Substitutions in a minibinder against a DUF1540 domain

The target is a DUF1540 domain-containing protein from Bacillota.

Target sequence: MTKLNCCVESCAFNKSECCCLNNIEVGGHKAEAPTNTCCQSFEEKSEAFTNDAMEPEMHLEVACEAKNCVYNSQGMCDAEHIDIAGISASAIGETLCATFHCE

Starting binder sequence: QSKEERHLERSIENLEAELEEVKAKLAAIKSKKSKKTKSLANQIRILEEAIARLKARLERERQA

The predicted pose of the binder on its target:
Amino acid sequence: MTKLNCCVESCAFNKSECCCLNNIEVGGHKAEAPTNTCCQSFEEKSEAFTNDAMEPEMHLEVACEAKNCVYNSQGMCDAEHIDIAGISASAIGETLCATFHCE
Amino acid sequence: QSKEERHLERSIENLEAELEEVKAKLAAIKSKKSKKTKSLANQIRILEEAIARLKARLERERQA
């Protein structure tokens, strides 16, 4: 379980800088820098899709394709805390994991 | 210095290094209207916002 801060306010699952999902997927199989990663669970907020009835999760499971990240452990993130960025994202490609680090 | 502070400082350093690389790529582009120019500008905005957010979080960690 990883503590998540998400600033992607345009995401339908974002509530109070947290995520309403119990798990997310981070993409970026060959990532070498944070901008090569993305939150694949992103969905753009709309009038037809809101999260008023959802409760945000403080900790969740993070599946991650970014094998180069020092925190990737067999396809899961083992960092204690991660940040997802992309405050005005309108697509998955405009999001990123700000905690990504490769050696 | 706490473990969380070190992780935040490392993340900020990495984001700042990437920001400088993306700025250099943008400065090297001759065409102002290319899709690459718009993509790099967007990456800069995202990186700057991410850095600002992590710095604010780092400040909170230092006060705890």

All the structures and binding outcomes described here are computer predictions, not measurements.

The first step, I46E, was predicted to impair binding severely. Ile46, in the binder's second helix, had rested against the target's Glu94 and Leu96, and with glutamate there the binder could not be placed reliably. A negative charge probably sat poorly between another acid and a hydrophobic side chain. The starting design was kept.

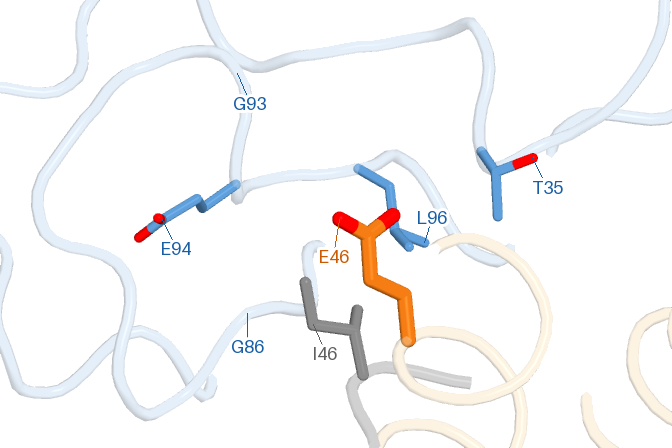
I46E near the target's Glu94 and Leu96, with the old side chain in gray, the new one in orange and target residues in blue. In every panel, a dashed line is a polar contact in that particular model; the text goes by what most predictions agree on, which may be fewer bonds.

R10N made no appreciable difference to predicted binding. Arg10, in the binder's first helix, had only grazed the target's Tyr71 and His101, and the shorter asparagine made no consistent contact. There seemed to be little to lose here, and the substitution was not retained.

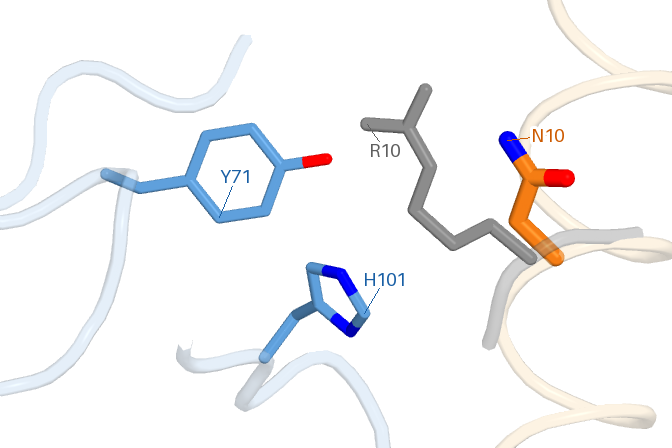
R10N with the target's Tyr71 and His101.

L15R was computed to be strongly unfavorable. Leu15, also in the first helix, had lain against the target's Pro34 and Ala98, whereas the arginine variant had no dependable bound position. This small nonpolar patch likely offered neither room for a long side chain nor compensation for its charge.

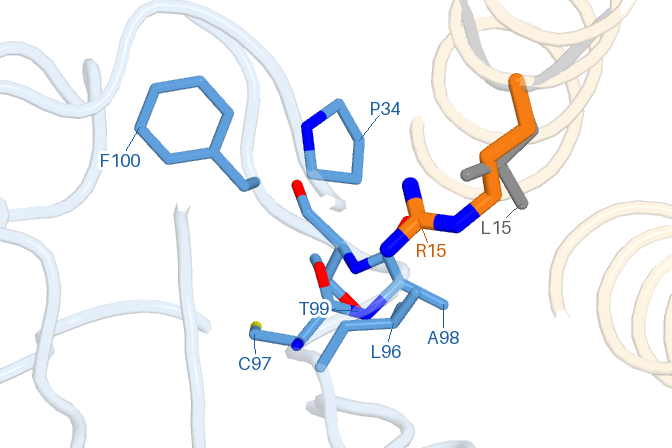
L15R laid onto the earlier design's pose, near the target's Pro34 and Ala98.

With E18Y, predicted binding stayed about level. The binder's Glu18 had touched the target's Ala33 and Thr35 and hydrogen bonded to Thr35, including its backbone. Tyrosine gave up those bonds and lay against Ala33 and Pro34. The ring's packing may have made up for the lost polar contacts, but with no net gain, glutamate stayed.

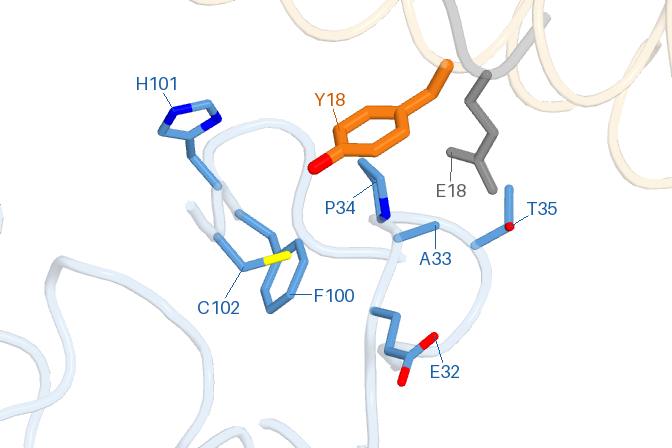
E18Y beside the target's Ala33, Pro34 and Thr35.

Q43H+I46K was predicted to diminish binding sharply. In the binder's second helix, Gln43 had contacted the target's Thr35 and Ile46 had contacted Glu94 and Leu96, but the variant's placement was too uncertain to assign new contacts. Either substitution could have been responsible. Lysine might have been expected to pair with Glu94, so the result at least fitted the idea that position 46 needed hydrophobic character more than a complementary charge.

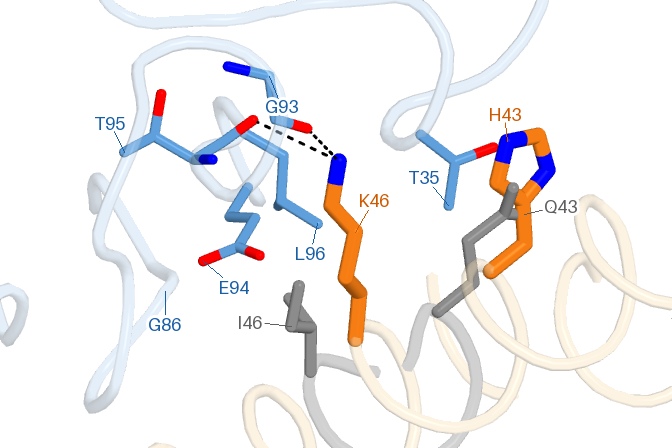
Q43H+I46K near the target's Thr35, Glu94 and Leu96.

The conservative R45K was computed to be neutral. The binder's Arg45 had brushed the target's Ile87 and Ser88, and lysine brushed only Ser88. Elsewhere, the binder's His7 gained a hydrogen bond and packing with the target's Tyr71, without evident benefit. The starting sequence remained the best design so far.

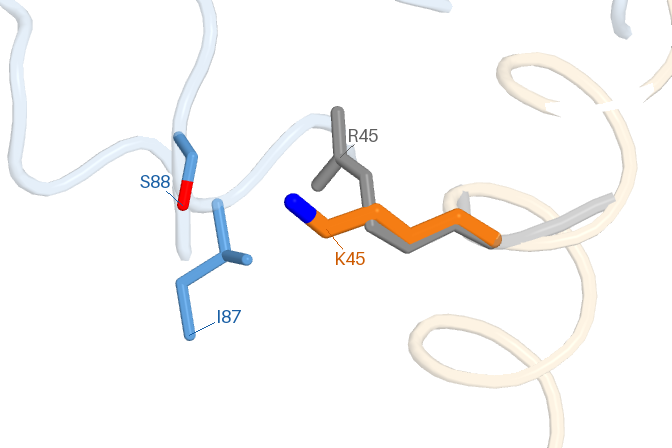
R45K with the target's Ile87 and Ser88.

E18S+I46H was predicted to impair binding, and left no trustworthy arrangement of the complex. Serine was probably too short to reproduce the bonds from the binder's Glu18 to the target's Thr35, while histidine put a polar ring where Ile46 had met the target's Glu94 and Leu96. The two effects could not be separated.

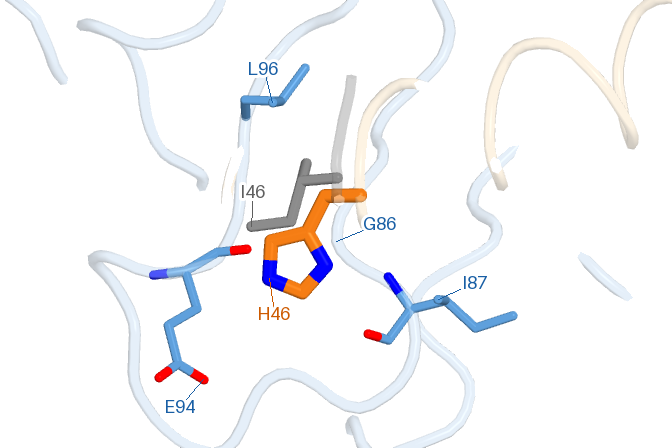
I46H, one half of the pair, near the target's Glu94 and Leu96.

R10N+A50Y was computed to be highly unfavorable, with no well-defined binding position. Because R10N alone had been harmless, A50Y was the likely cause. The binder's Ala50, in the second helix, had made only faint contact with the target's Ala85. A tyrosine there may have been too large to let the helix settle, a reminder that a lightly touching residue does not necessarily have spare room around it.

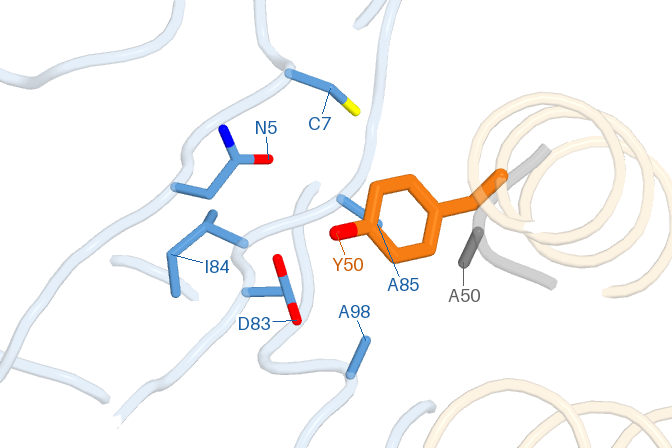
A50Y near the target's Asp83, Ile84 and Ala85.

L8A+I46L left predicted binding essentially unchanged. The binder's Leu8 had skimmed the target's Asp83, and alanine made no lasting contact. Leu46 still leaned on the target's Glu94, though no longer on Leu96. The binder also lost Glu4's hydrogen bond to the target's His81 and Glu49's contact with Ile87. Position 46 thus appeared to accept another aliphatic side chain, but neither substitution was carried forward.

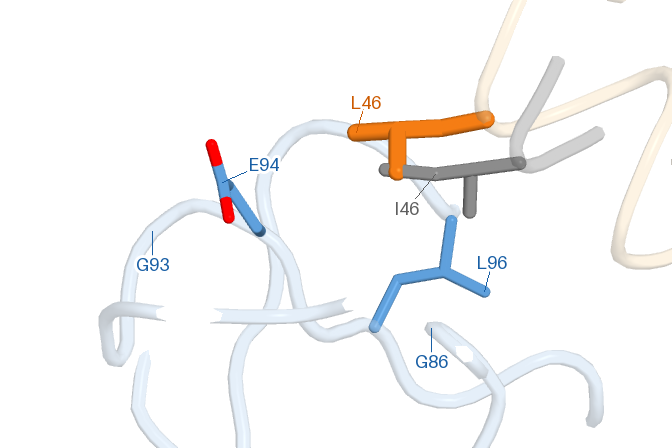
I46L beside the target's Glu94 and Leu96.

L54W was predicted to diminish binding. Leu54, further along the binder's second helix, had sat against the target's Asp83, and the tryptophan variant could not be docked with confidence. Its double ring may have been too bulky for the space.

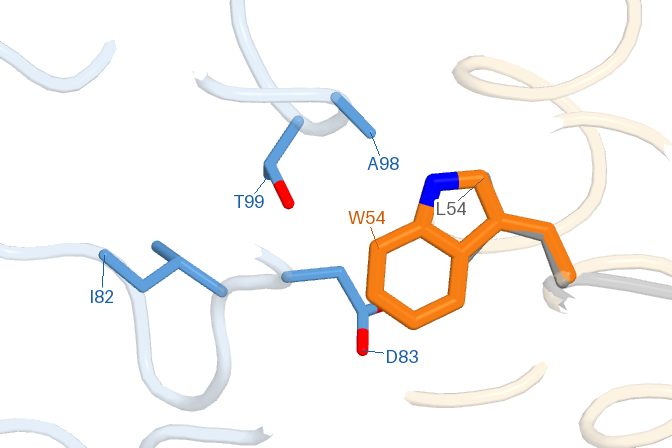
L54W laid onto the earlier design's pose, near the target's Asp83, Ala98 and Thr99.

L15F was predicted to impair binding heavily. Phenylalanine preserved the hydrophobicity of the binder's Leu15, yet no reliable complex emerged to replace the one in which leucine met the target's Pro34 and Ala98. Together with L15R, this suggested a snug site where size and shape mattered, and being nonpolar was not enough.

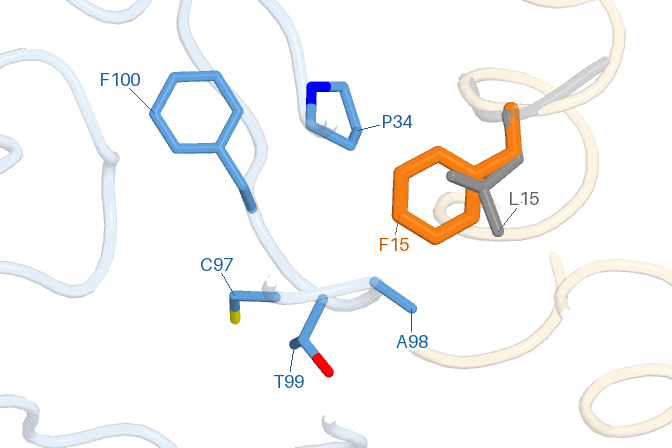
L15F laid onto the earlier design's pose, near the target's Pro34, Ala98 and Phe100.

L54K was computed to be very unfavorable. Although the binder's Leu54 had touched the target's acidic Asp83, lysine yielded no convincing bound structure in which a salt bridge could be seen. The position was plausibly sheltered enough that stripping water from a charge cost more than pairing it could repay.

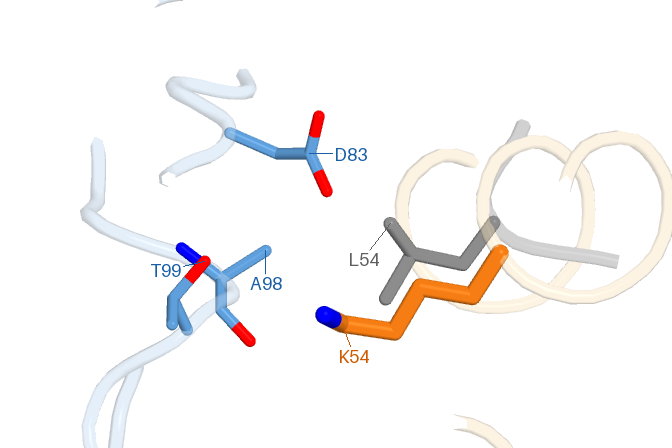
L54K near the target's Asp83, Ala98 and Thr99.

H7Y was predicted to improve binding. His7, in the binder's first helix, had lacked any persistent contact in the starting design. Tyrosine lay against the target's His81 and Thr99 and formed hydrogen bonds with Thr99 and Asp83, including the Asp83 backbone. Its longer reach, with a ring for packing and a hydroxyl at the tip, seemed well suited to this partly polar strand and the neighboring loop. The variant became the best design so far.

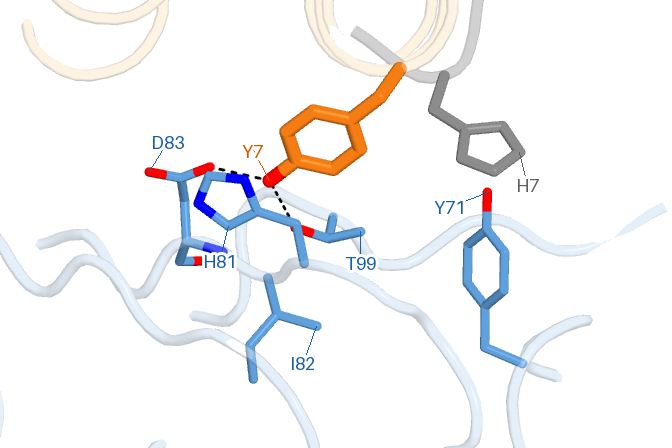
H7Y with the target's His81, Asp83 and Thr99.

On that background, I46V+R53H had little effect on predicted binding. The binder's Val46 kept contact with the target's Leu96 but not Glu94. At binder position 53, histidine preserved arginine's contact with the target's Cys7 and gave up its salt bridge to Glu17, while Tyr7 additionally reached the target's Ile82. A smaller aliphatic residue and the loss of that bridge both seemed tolerable, at least together. The pair was not kept.

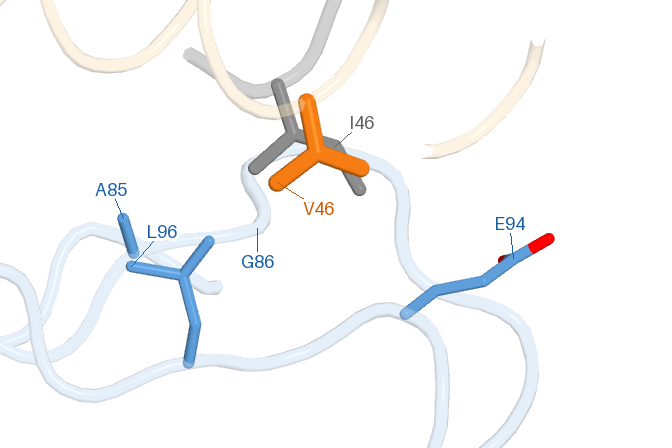
I46V near the target's Glu94 and Leu96.

R10Q was also computed to be roughly neutral, and was set aside. The binder's Arg10 had a glancing contact with the target's Tyr71, and glutamine had an equally light one with His101, again suggesting a peripheral position. The binder's Tyr7 lost its hydrogen bonds to the target's Asp83 in this structure, so those bonds alone may not have accounted for tyrosine's benefit.

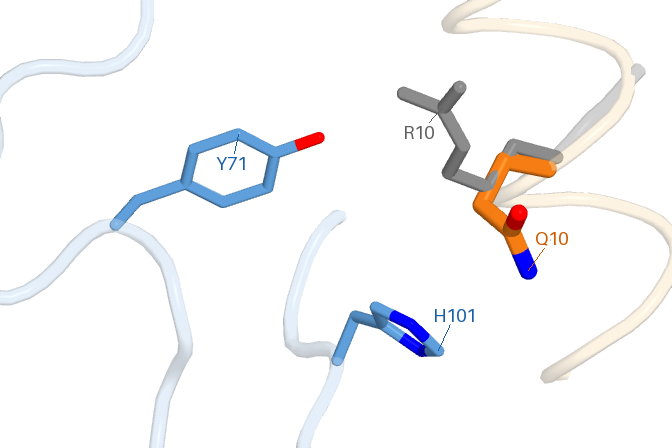
R10Q with the target's Tyr71 and His101.

E49P was predicted to diminish binding. The binder's Glu49 had rested on the target's Ile87, which proline scarcely reached. The binder's Asn42 also lost its hydrogen bond to the target's Glu94, although Arg57 gained one to Asn5. Proline cannot donate the backbone hydrogen bond a helix relies on, so it may have distorted the second helix as well as reducing local contact.

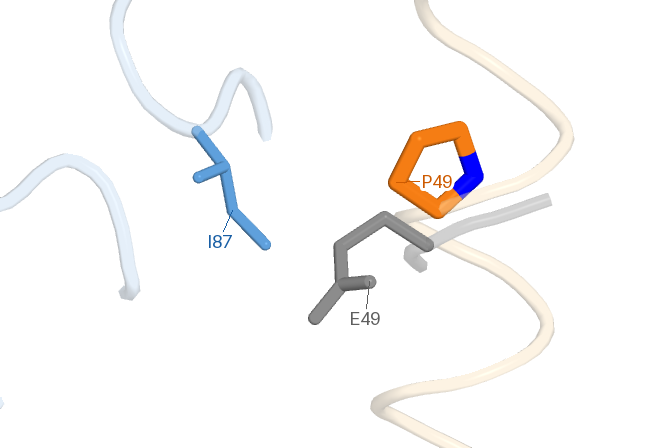
E49P beside the target's Ile87.

S11I was predicted to boost binding substantially. Ser11, one turn from Tyr7 in the binder's first helix, had hardly reached the target's Ala98 and Thr99. Isoleucine made firm contact with Asp83 and Thr99, probably filling space that serine had left open. Salt bridges also appeared from the binder's Arg45 to the target's Glu94 and from Arg53 to Glu9, and may have contributed. The best design so far now carried H7Y+S11I.

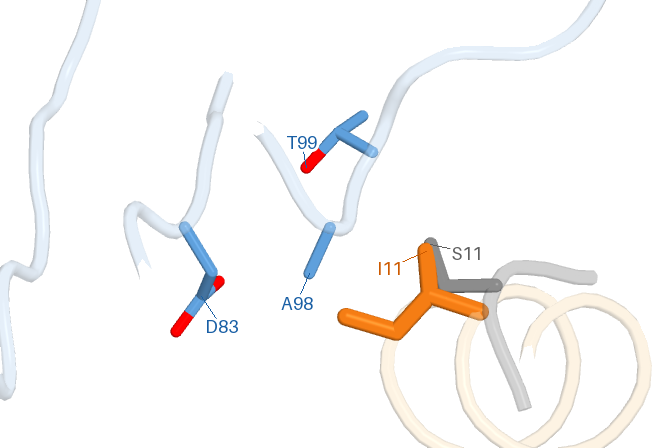
S11I with the target's Asp83, Ala98 and Thr99.

I11A+R53S was computed to be markedly unfavorable. Where the binder's Ile11 had pressed against the target's Asp83 and Thr99, alanine only skimmed Asp83 and Ala98. Ser53 retained contact with the target's Ile87 but lost arginine's contact with Cys7 and its salt bridges to Glu9 and Glu17. The binder's Arg60 picked up Glu17, while Asn42 lost its bond to Glu94. Shrinking position 11 plausibly undid the previous gain, though the losses at position 53 could have mattered too.

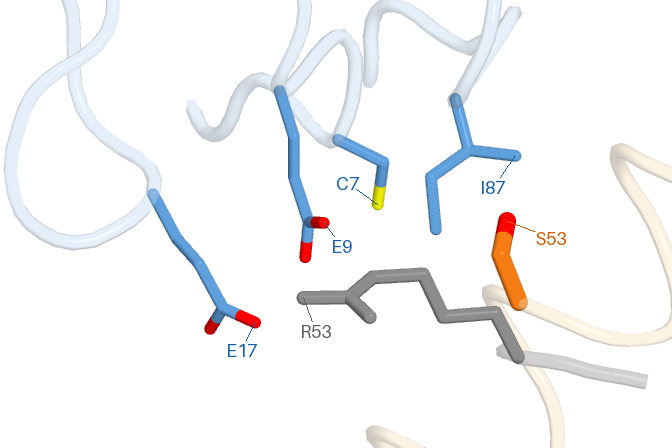
R53S with the target's Cys7, Glu9, Glu17 and Ile87.

R53H+L54F, made on the H7Y+S11I design, was predicted to improve binding and was kept. The binder's His53 maintained contact with the target's Cys7 and Ile87 without the salt bridges to Glu9 and Glu17. Leu54 had only lightly touched the target's Asp83 and Ala98 in this background, whereas phenylalanine settled against Asp83, Ala85 and Ala98. The first helix's contacts shifted too: Ile11 gained the target's Ala98, Leu15 lost it, and Tyr7 and Ile11 stopped packing against Thr99. Phenylalanine may have filled the site without tryptophan's bulk or lysine's charge, but it was never tested alone, so the gain belonged to the pair.

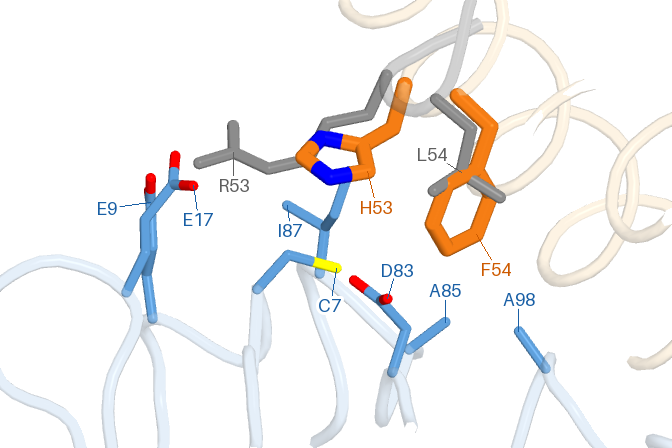
R53H+L54F with the target's Cys7, Glu9, Glu17, Asp83, Ala85, Ile87 and Ala98.

The best design overall carried H7Y+S11I+R53H+L54F. It was predicted to bind far better than the starting design, and its interface was modeled with confidence.

Final binder sequence: QSKEERYLERIIENLEAELEEVKAKLAAIKSKKSKKTKSLANQIRILEEAIAHFKARLERERQA

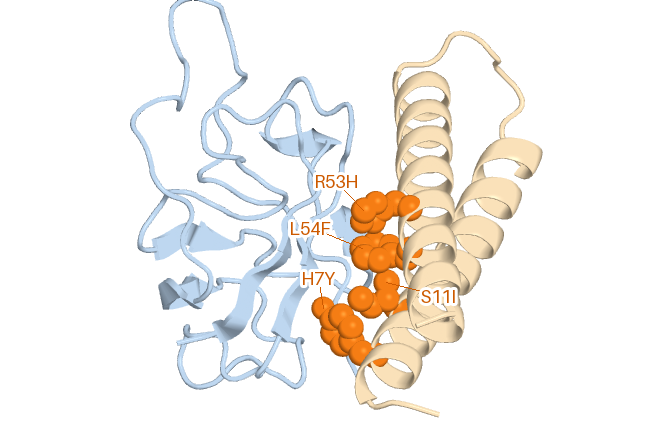
The whole final complex, with the target in pale blue, the binder in pale orange and the side chains that differ from the start as orange spheres.

For this target, the predictions favored a binder that closely covered the surface around the target's Asp83 and Ala98. On the binder's first helix, that meant tyrosine at position 7 to lie along the target's His81 to Asp83 and offer hydrogen bonds, isoleucine at 11 to fill space near Ala98, and leucine at 15 against Pro34. Glutamate at binder position 18 bonded to the target's Thr35, though tyrosine served about equally well, and position 10 mattered little.

On the second helix, the predictions favored an aliphatic residue at 46, near the target's Glu94 and Leu96, a small one at 50, and histidine at 53 together with phenylalanine at 54, spanning the target's Cys7, Ile87, Asp83, Ala85 and Ala98. The binder's Leu47 met the target's Thr35, Asn42 and Arg45 engaged Glu94, and Arg57 paired with Asp83, while salt bridges from position 53 appeared dispensable. The predictions argued against charge at binder positions 15, 46 and 54, even beside an acidic target residue, and against proline at 49. They also discouraged excess bulk, as with phenylalanine at 15, tryptophan at 54 and probably tyrosine at 50.